Sequence changes in a minibinder for a LysM domain-containing protein

The starting design is a helical minibinder of 78 residues that lays its first helix across a LysM domain-containing protein from a Puniceicoccaceae bacterium. All structures and binding outcomes here are computed predictions, with no experimental measurements behind them.

Target: MLGSSNFGVNPANQTTGAQSEDPPINPRLVPKSYVVKSGDTLSKISKQFYGTENRWNDIYQANRDRLSSARSLRVGQELLIP

Starting design: SSSLGGVPEKEIQEAVDMILALLEDKGKIKEGKATPEVIEKIFAKLPEKMQEKAKKHPEMKKVIIERAAAQAKKEAAS

In silico complex, binder last:
């Protein structure tokens, strides 16, 4: 048992649950972005990202530099998701 | 006067556009169901600052509701 039985037990490798999905870029420095699709509204995008339509105004305010109104979404437009 | 004194036109139109966006999301414009009663319910979903300003300026709220209803009816006809 002492010192010479290292051949039977080698469980050293942790598998599963490891954060092995660390991308080489730093995506946490950039807010999520979303490209507007046909039929999208601020409320629907809010539900998609937050699980509720009620945060549509947060998306609107975050994109005031490119949205002139709550109705000015265009297909293909990139929005920041705060 | 004709421009609702203490309330800028920009704020009125912004509220109208928010209401129209919410009505459109619920399909109320295409169904022809953007009535003043429905719009009143939508008004409660606007940002709280807009709701507070409307309480102080009842004519502002009336104009917003009337414009949203008129625009929704125009869009439903197209």
């Amino acid at each position: 048992m002492l010192g010479s039985s290292n051949f039977g037990v080698n469980p050293a490798n942790q598998t599963t649950g490891a954060q092995s999905e660390d991308p080489p870029i730093n995506p946490r420095l950039v807010p999520k972005s979303y490209v507007v699709k046909s039929g999208d509204t601020l409320s629907k995008i809010s539900k998609q990202f937050y699980g509720t339509e009620n945060r549509w105004n947060d998306i609107y305010q975050a994109n005031r530099d490119r949205l002139s109104s709550a109705r000015s979404l265009r297909v293909g437009q990139e929005l920041l998701i705060p | 006067s004709s421009s609702l004194g203490g309330v800028p036109e920009k704020e009125i139109q912004e509220a109208v556009d928010m209401i129209l966006a919410l009505l459109e999301d619920k399909g109320k414009i295409k169904e022809g169901k953007a009535t003043p009663e429905v719009i009143e319910k939508i008004f409660a979903k606007l940002p709280e600052k807009m709701q507070e300003k409307a309480k102080k300026h009842p004519e502002m709220k009336k104009v917003i509701i009337e414009r949203a209803a008129a625009q929704a009816k125009k869009e439903a006809a197209s």

Near the middle of that helix, binder M18 rests on target W56 and Y60, L22 on W56, A21 on A70, D17 on S69 and L20 on R71. Polar contacts surround them: binder E14 meets target Y60 and R64, E24 pairs with R71, D25 lies against T41 and K44, and K26 pairs with E53. From outside the helix, binder P47 touches target W56 and N57, and E75 reaches R71. Mutations always refer to the binder, and each trial is made from, and compared with, the best design so far.

The first trial is L20I+I29V+Q71H. L20 lies against target R71, the loop residue I29 grazes it, and binder Q71 has no steady contact. Predicted affinity falls sharply, and the model finds no reliable placement for the binder. A β-branched isoleucine may suit the helix less well than leucine, but the three effects cannot be separated.

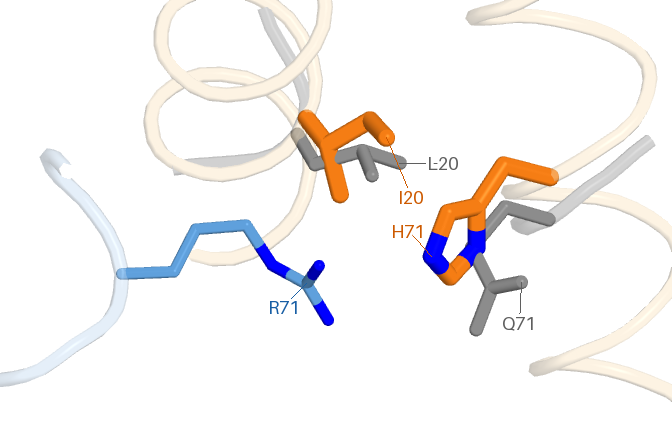
L20I and Q71H near target R71, with old side chains in gray, new ones in orange and target residues in blue. Here and below, any dashes link polar atoms that lie close in one sampled model; the description keeps to bonds found in a majority of the models.

Next comes D25G+I42M+K53L. D25 hydrogen-bonds to target T41 and touches K44, while sitting near the like charge of E53; binder I42 and K53 make no steady contact. The variant ranks higher and becomes the best design so far. G25 only brushes target T41 and S43, and binder E24 now settles against T41. Removing the side chain plausibly relieves crowding and repulsion, although the other two mutations may contribute.

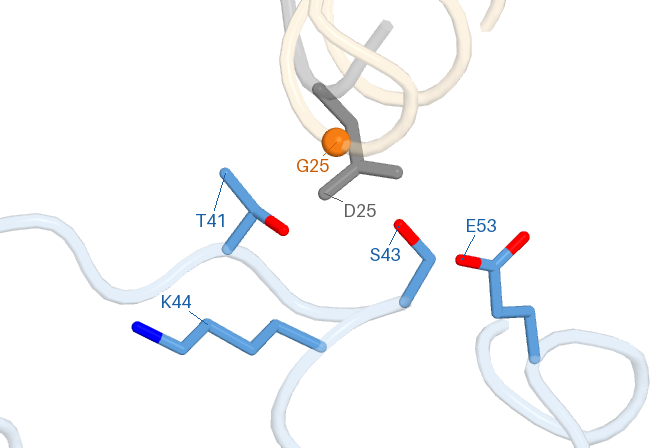
D25G with target T41, S43, K44 and E53.

The third trial, E14D, shortens the glutamate that hydrogen-bonds to target Y60 and forms a salt bridge with R64. The modelled interface deteriorates badly. D14 holds neither partner, and binder K10 now lies near the like charge of target R64. Since aspartate keeps the negative charge, the likely problem is reach.

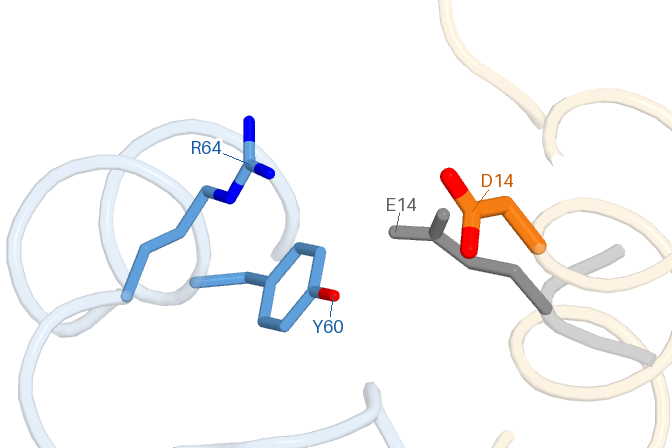
E14D with target Y60 and R64.

E14Q+M18Y+Q71N alters the same glutamate, the methionine resting on target W56 and Y60, and a binder glutamine that now skims target R71. By the model, this variant is much less likely to bind, and its position is uncertain. Glutamine has the length of glutamate but cannot form the salt bridge, and tyrosine may be too rigid to fit where methionine does; either could be responsible.

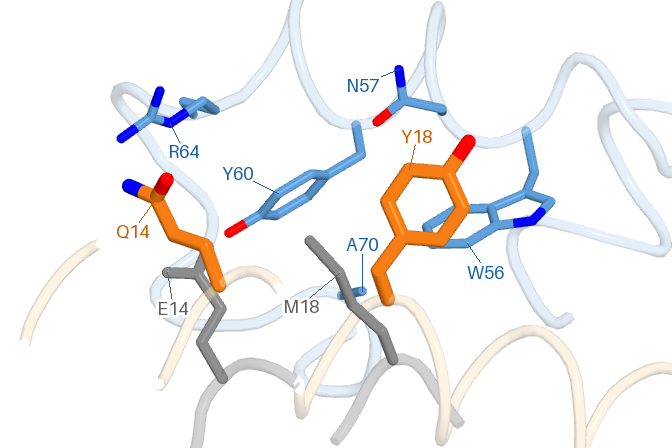
M18Y and E14Q with target W56, N57, Y60, R64 and A70.

In the fifth trial, E75Y replaces the fourth-helix glutamate that pairs with target R71. The predicted effect is strongly negative, and no dependable binding mode emerges. Tyrosine can stack against arginine in principle, but this single change suggests that a ring is a poor substitute for the charge pair here.

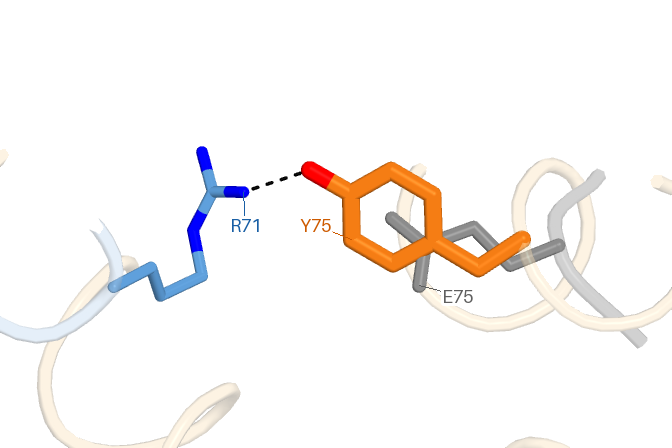
E75Y with target R71.

L22E+E24V+Q71E changes the leucine on target W56, the glutamate contacting target T41 and R71, and the lightly touching binder Q71. It ranks far lower, with no trustworthy arrangement of the two chains. Placing a charge against tryptophan while removing one beside arginine probably mismatches both sites.

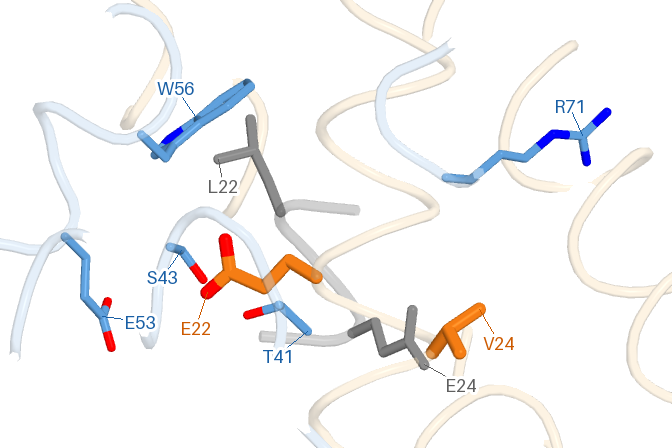
L22E and E24V with target T41, S43, E53, W56 and R71.

The seventh trial combines M18Y+A21S+A44D. M18 covers target W56 and Y60, A21 sits against target A70, and binder A44 has no steady partner. Predicted affinity drops steeply, and the model cannot place the binder with confidence. M18Y has now appeared in two unfavorable combinations, which casts suspicion on it without isolating it.

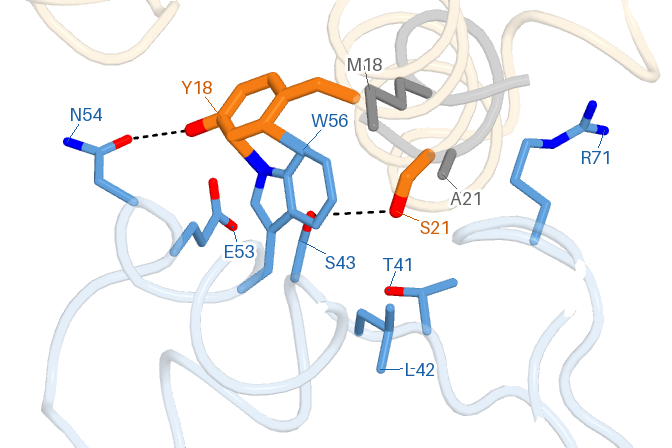
M18Y and A21S with target residues including L42, S43, W56 and R71.

L20K+A21L+E24I follows, at positions that touch target R71, A70, and T41 with R71, respectively. The variant is far less likely to bind, by the model, and its pose is unresolved. It sets a positive charge near the arginine, removes a salt bridge and enlarges a close-fitting alanine, any of which could be costly.

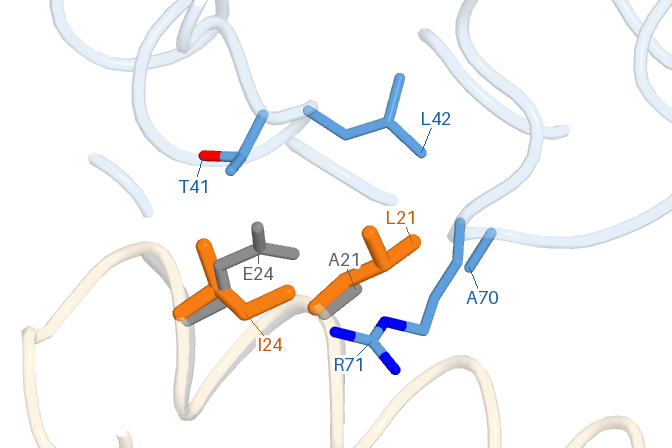
A21L and E24I, with the variant laid onto the earlier design's pose, beside target T41, L42, A70 and R71.

The ninth trial is L22M+K26T+E75D. L22 contacts target W56, while K26 and E75 form salt bridges with target E53 and R71. The predicted effect is again large and negative, leaving no reliable complex. Threonine cannot make the charge pair and aspartate may fall short of the arginine, so the result says little about methionine at position 22.

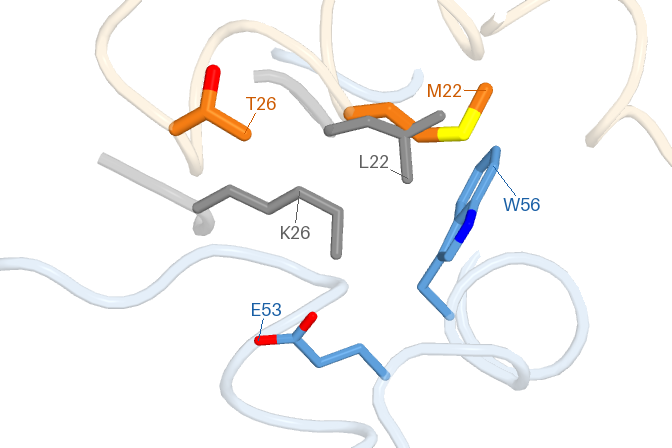
L22M and K26T with target E53 and W56.

G25K puts a long, positive side chain where glycine just brushes target T41 and S43. This design ranks much lower, and the model settles on no clear pose. Lysine might have paired with target E53, but K44 is also nearby, and there may simply be too little room.

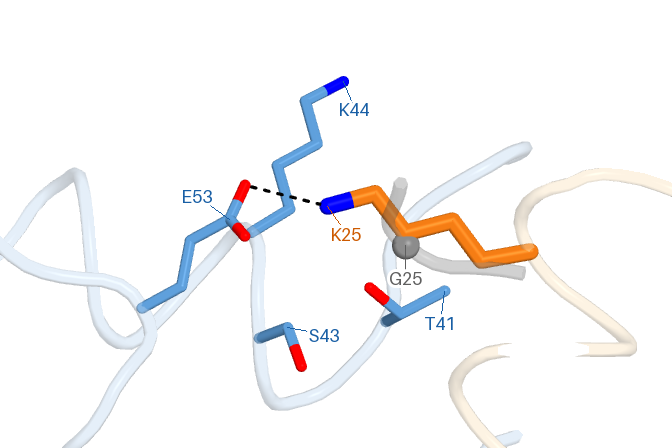
G25K with target T41, S43, K44 and E53.

In the eleventh trial, A21E+L22S+E75Y replaces the residues that meet target A70, W56 and R71, in that order. Predicted affinity falls a long way. E21 nevertheless hydrogen-bonds to target T41, S43 and the backbone of L42 and S43, lies against W56, and forms a salt bridge with R71. Binder D17 gains a hydrogen bond to target S69, and S22 still touches W56. However, Y75 hardly reaches R71, binder K26 loses target E53, and P47 leaves W56. The new polar network apparently does not repay these losses, though E75Y, already harmful alone, prevents a verdict on E21.

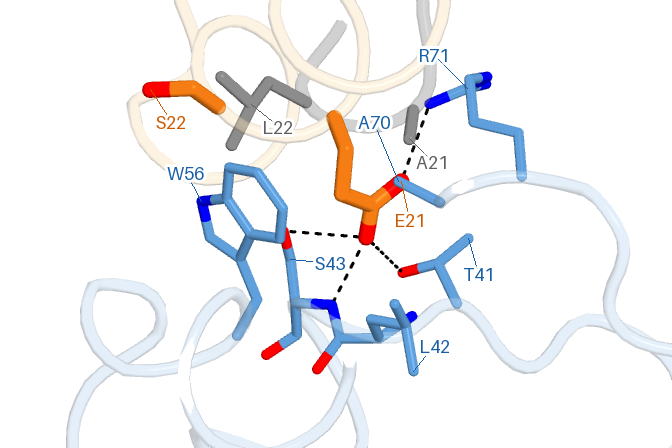
A21E and L22S with target T41, L42, S43, W56, A70 and R71.

E24S+G25D+L46M changes the glutamate on target T41 and R71, the glycine next to it, and a loop leucine that grazes target W56. The variant ranks far lower and cannot be positioned reliably. Serine gives up the salt bridge, and aspartate refills the space at position 25; both are plausible causes.

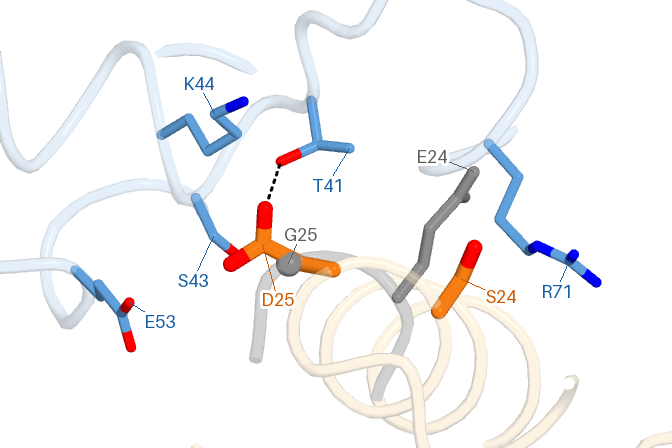
G25D and E24S with target T41, S43, K44, E53 and R71.

The thirteenth trial, S2N+S3N+I39A, involves two serines in the opening loop and an isoleucine in the second helix, none in steady contact with the target. The predicted effect is positive, and the variant is carried forward as the best design so far. The new residues make no steady contact either, so the interface contacts do not explain the gain.

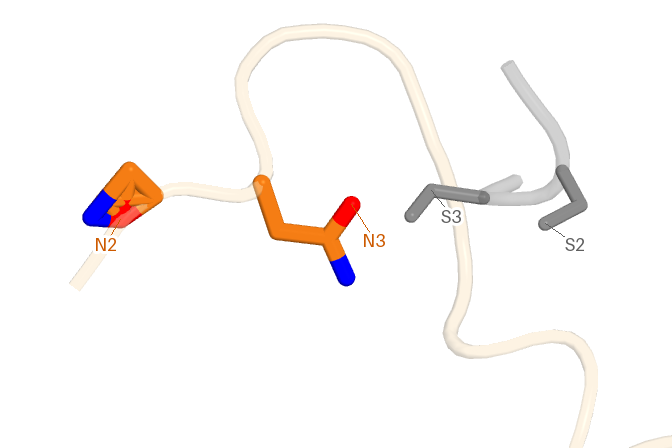
S2N and S3N, with the old binder laid onto the new pose and no target residue close enough to be drawn.

I19V trims a first-helix residue that has no steady contact with the target. Predicted affinity rises, making this the best design so far. V19 likewise stays out of the interface. It may subtly alter how the contact helix sits against the rest of the binder, but that is conjecture.

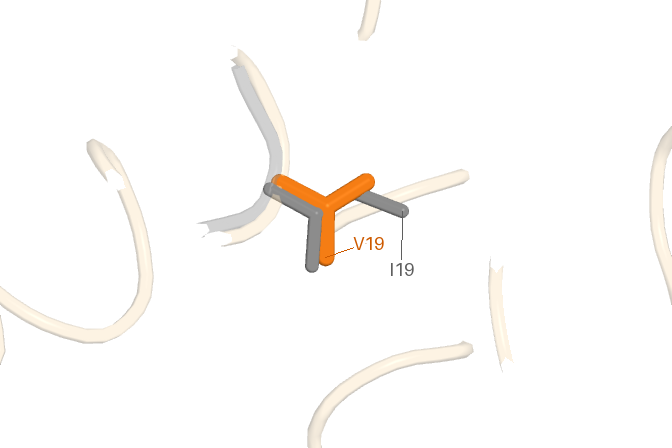
I19V, with no target residue close enough to be drawn.

The fifteenth trial is G25D alone, restoring aspartate where glycine lightly touches target T41, S43 and K44. The modelled interface deteriorates markedly. D25 regains its hydrogen bond to T41 and rests on S43, but again lies near the like charge of E53. Binder E24 loses its contact with target T41, while E14 gains packing against Y60. This supports a role for D25G in the second trial. Because lysine also fares poorly here, limited space is a better common explanation than charge alone.

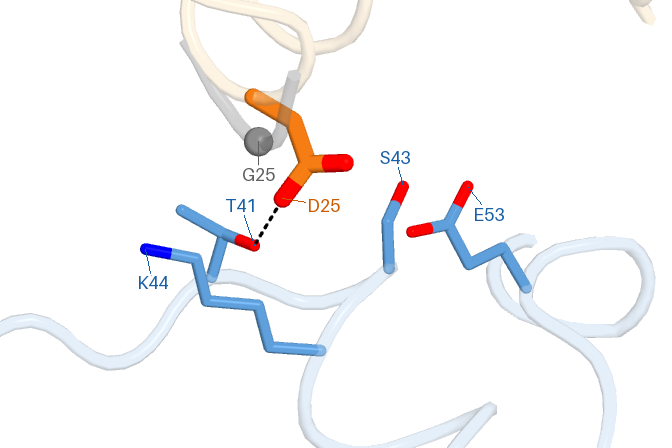
G25D with target T41, S43, K44 and E53.

E14R+A21R+E24L replaces the glutamate that holds target Y60 and R64, the alanine on A70, and the glutamate on T41 and R71. By the model, binding becomes much less likely, with no credible pose. Two salt bridges can no longer form, and the added positive charges probably clash with the target's arginines.

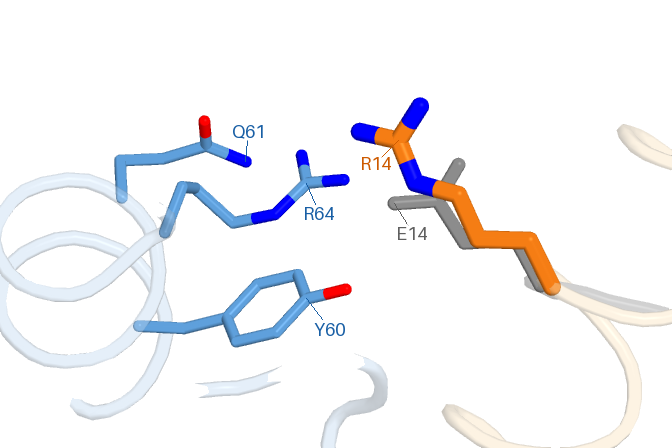
E14R, with the variant laid onto the earlier design's pose, beside target Y60, Q61 and R64.

The best design overall is that of the fourteenth trial, carrying S2N+S3N+I19V+D25G+I39A+I42M+K53L. It ranks far higher than the starting design, and its interface is predicted with confidence.

Final design: SNNLGGVPEKEIQEAVDMVLALLEGKGKIKEGKATPEVAEKMFAKLPEKMQELAKKHPEMKKVIIERAAAQAKKEAAS

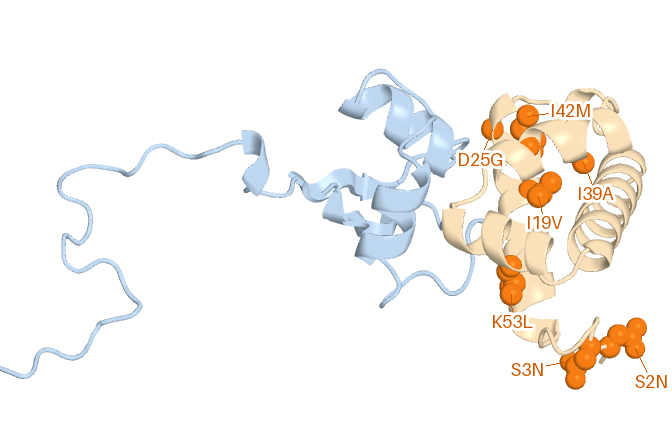
The whole final complex, with the target in pale blue, the binder in pale orange and side chains that differ from the start as orange spheres.

Against this target, the predictions favor a largely nonpolar center bordered by complementary charges. Binder M18, L22 and P47 cover the target surface around W56 and Y60, while D17, L20 and a small A21 fit along S69, A70 and R71. Long acidic side chains at binder positions 14, 24 and 75 meet target R64 and R71, and binder K26 pairs with target E53. Single mutations support glutamate at 14 and 75 and glycine at 25; the other preferences rest on modelled contacts or combined changes and are less certain.

The predictions argue against shortening or removing those glutamates, placing positive charge opposite the arginines, or adding a charged side chain at position 25, even one that makes a hydrogen bond. They favor preserving the existing contact residues and leaving space beside target T41 and S43, with room for further gains at positions that make no steady contact with the target.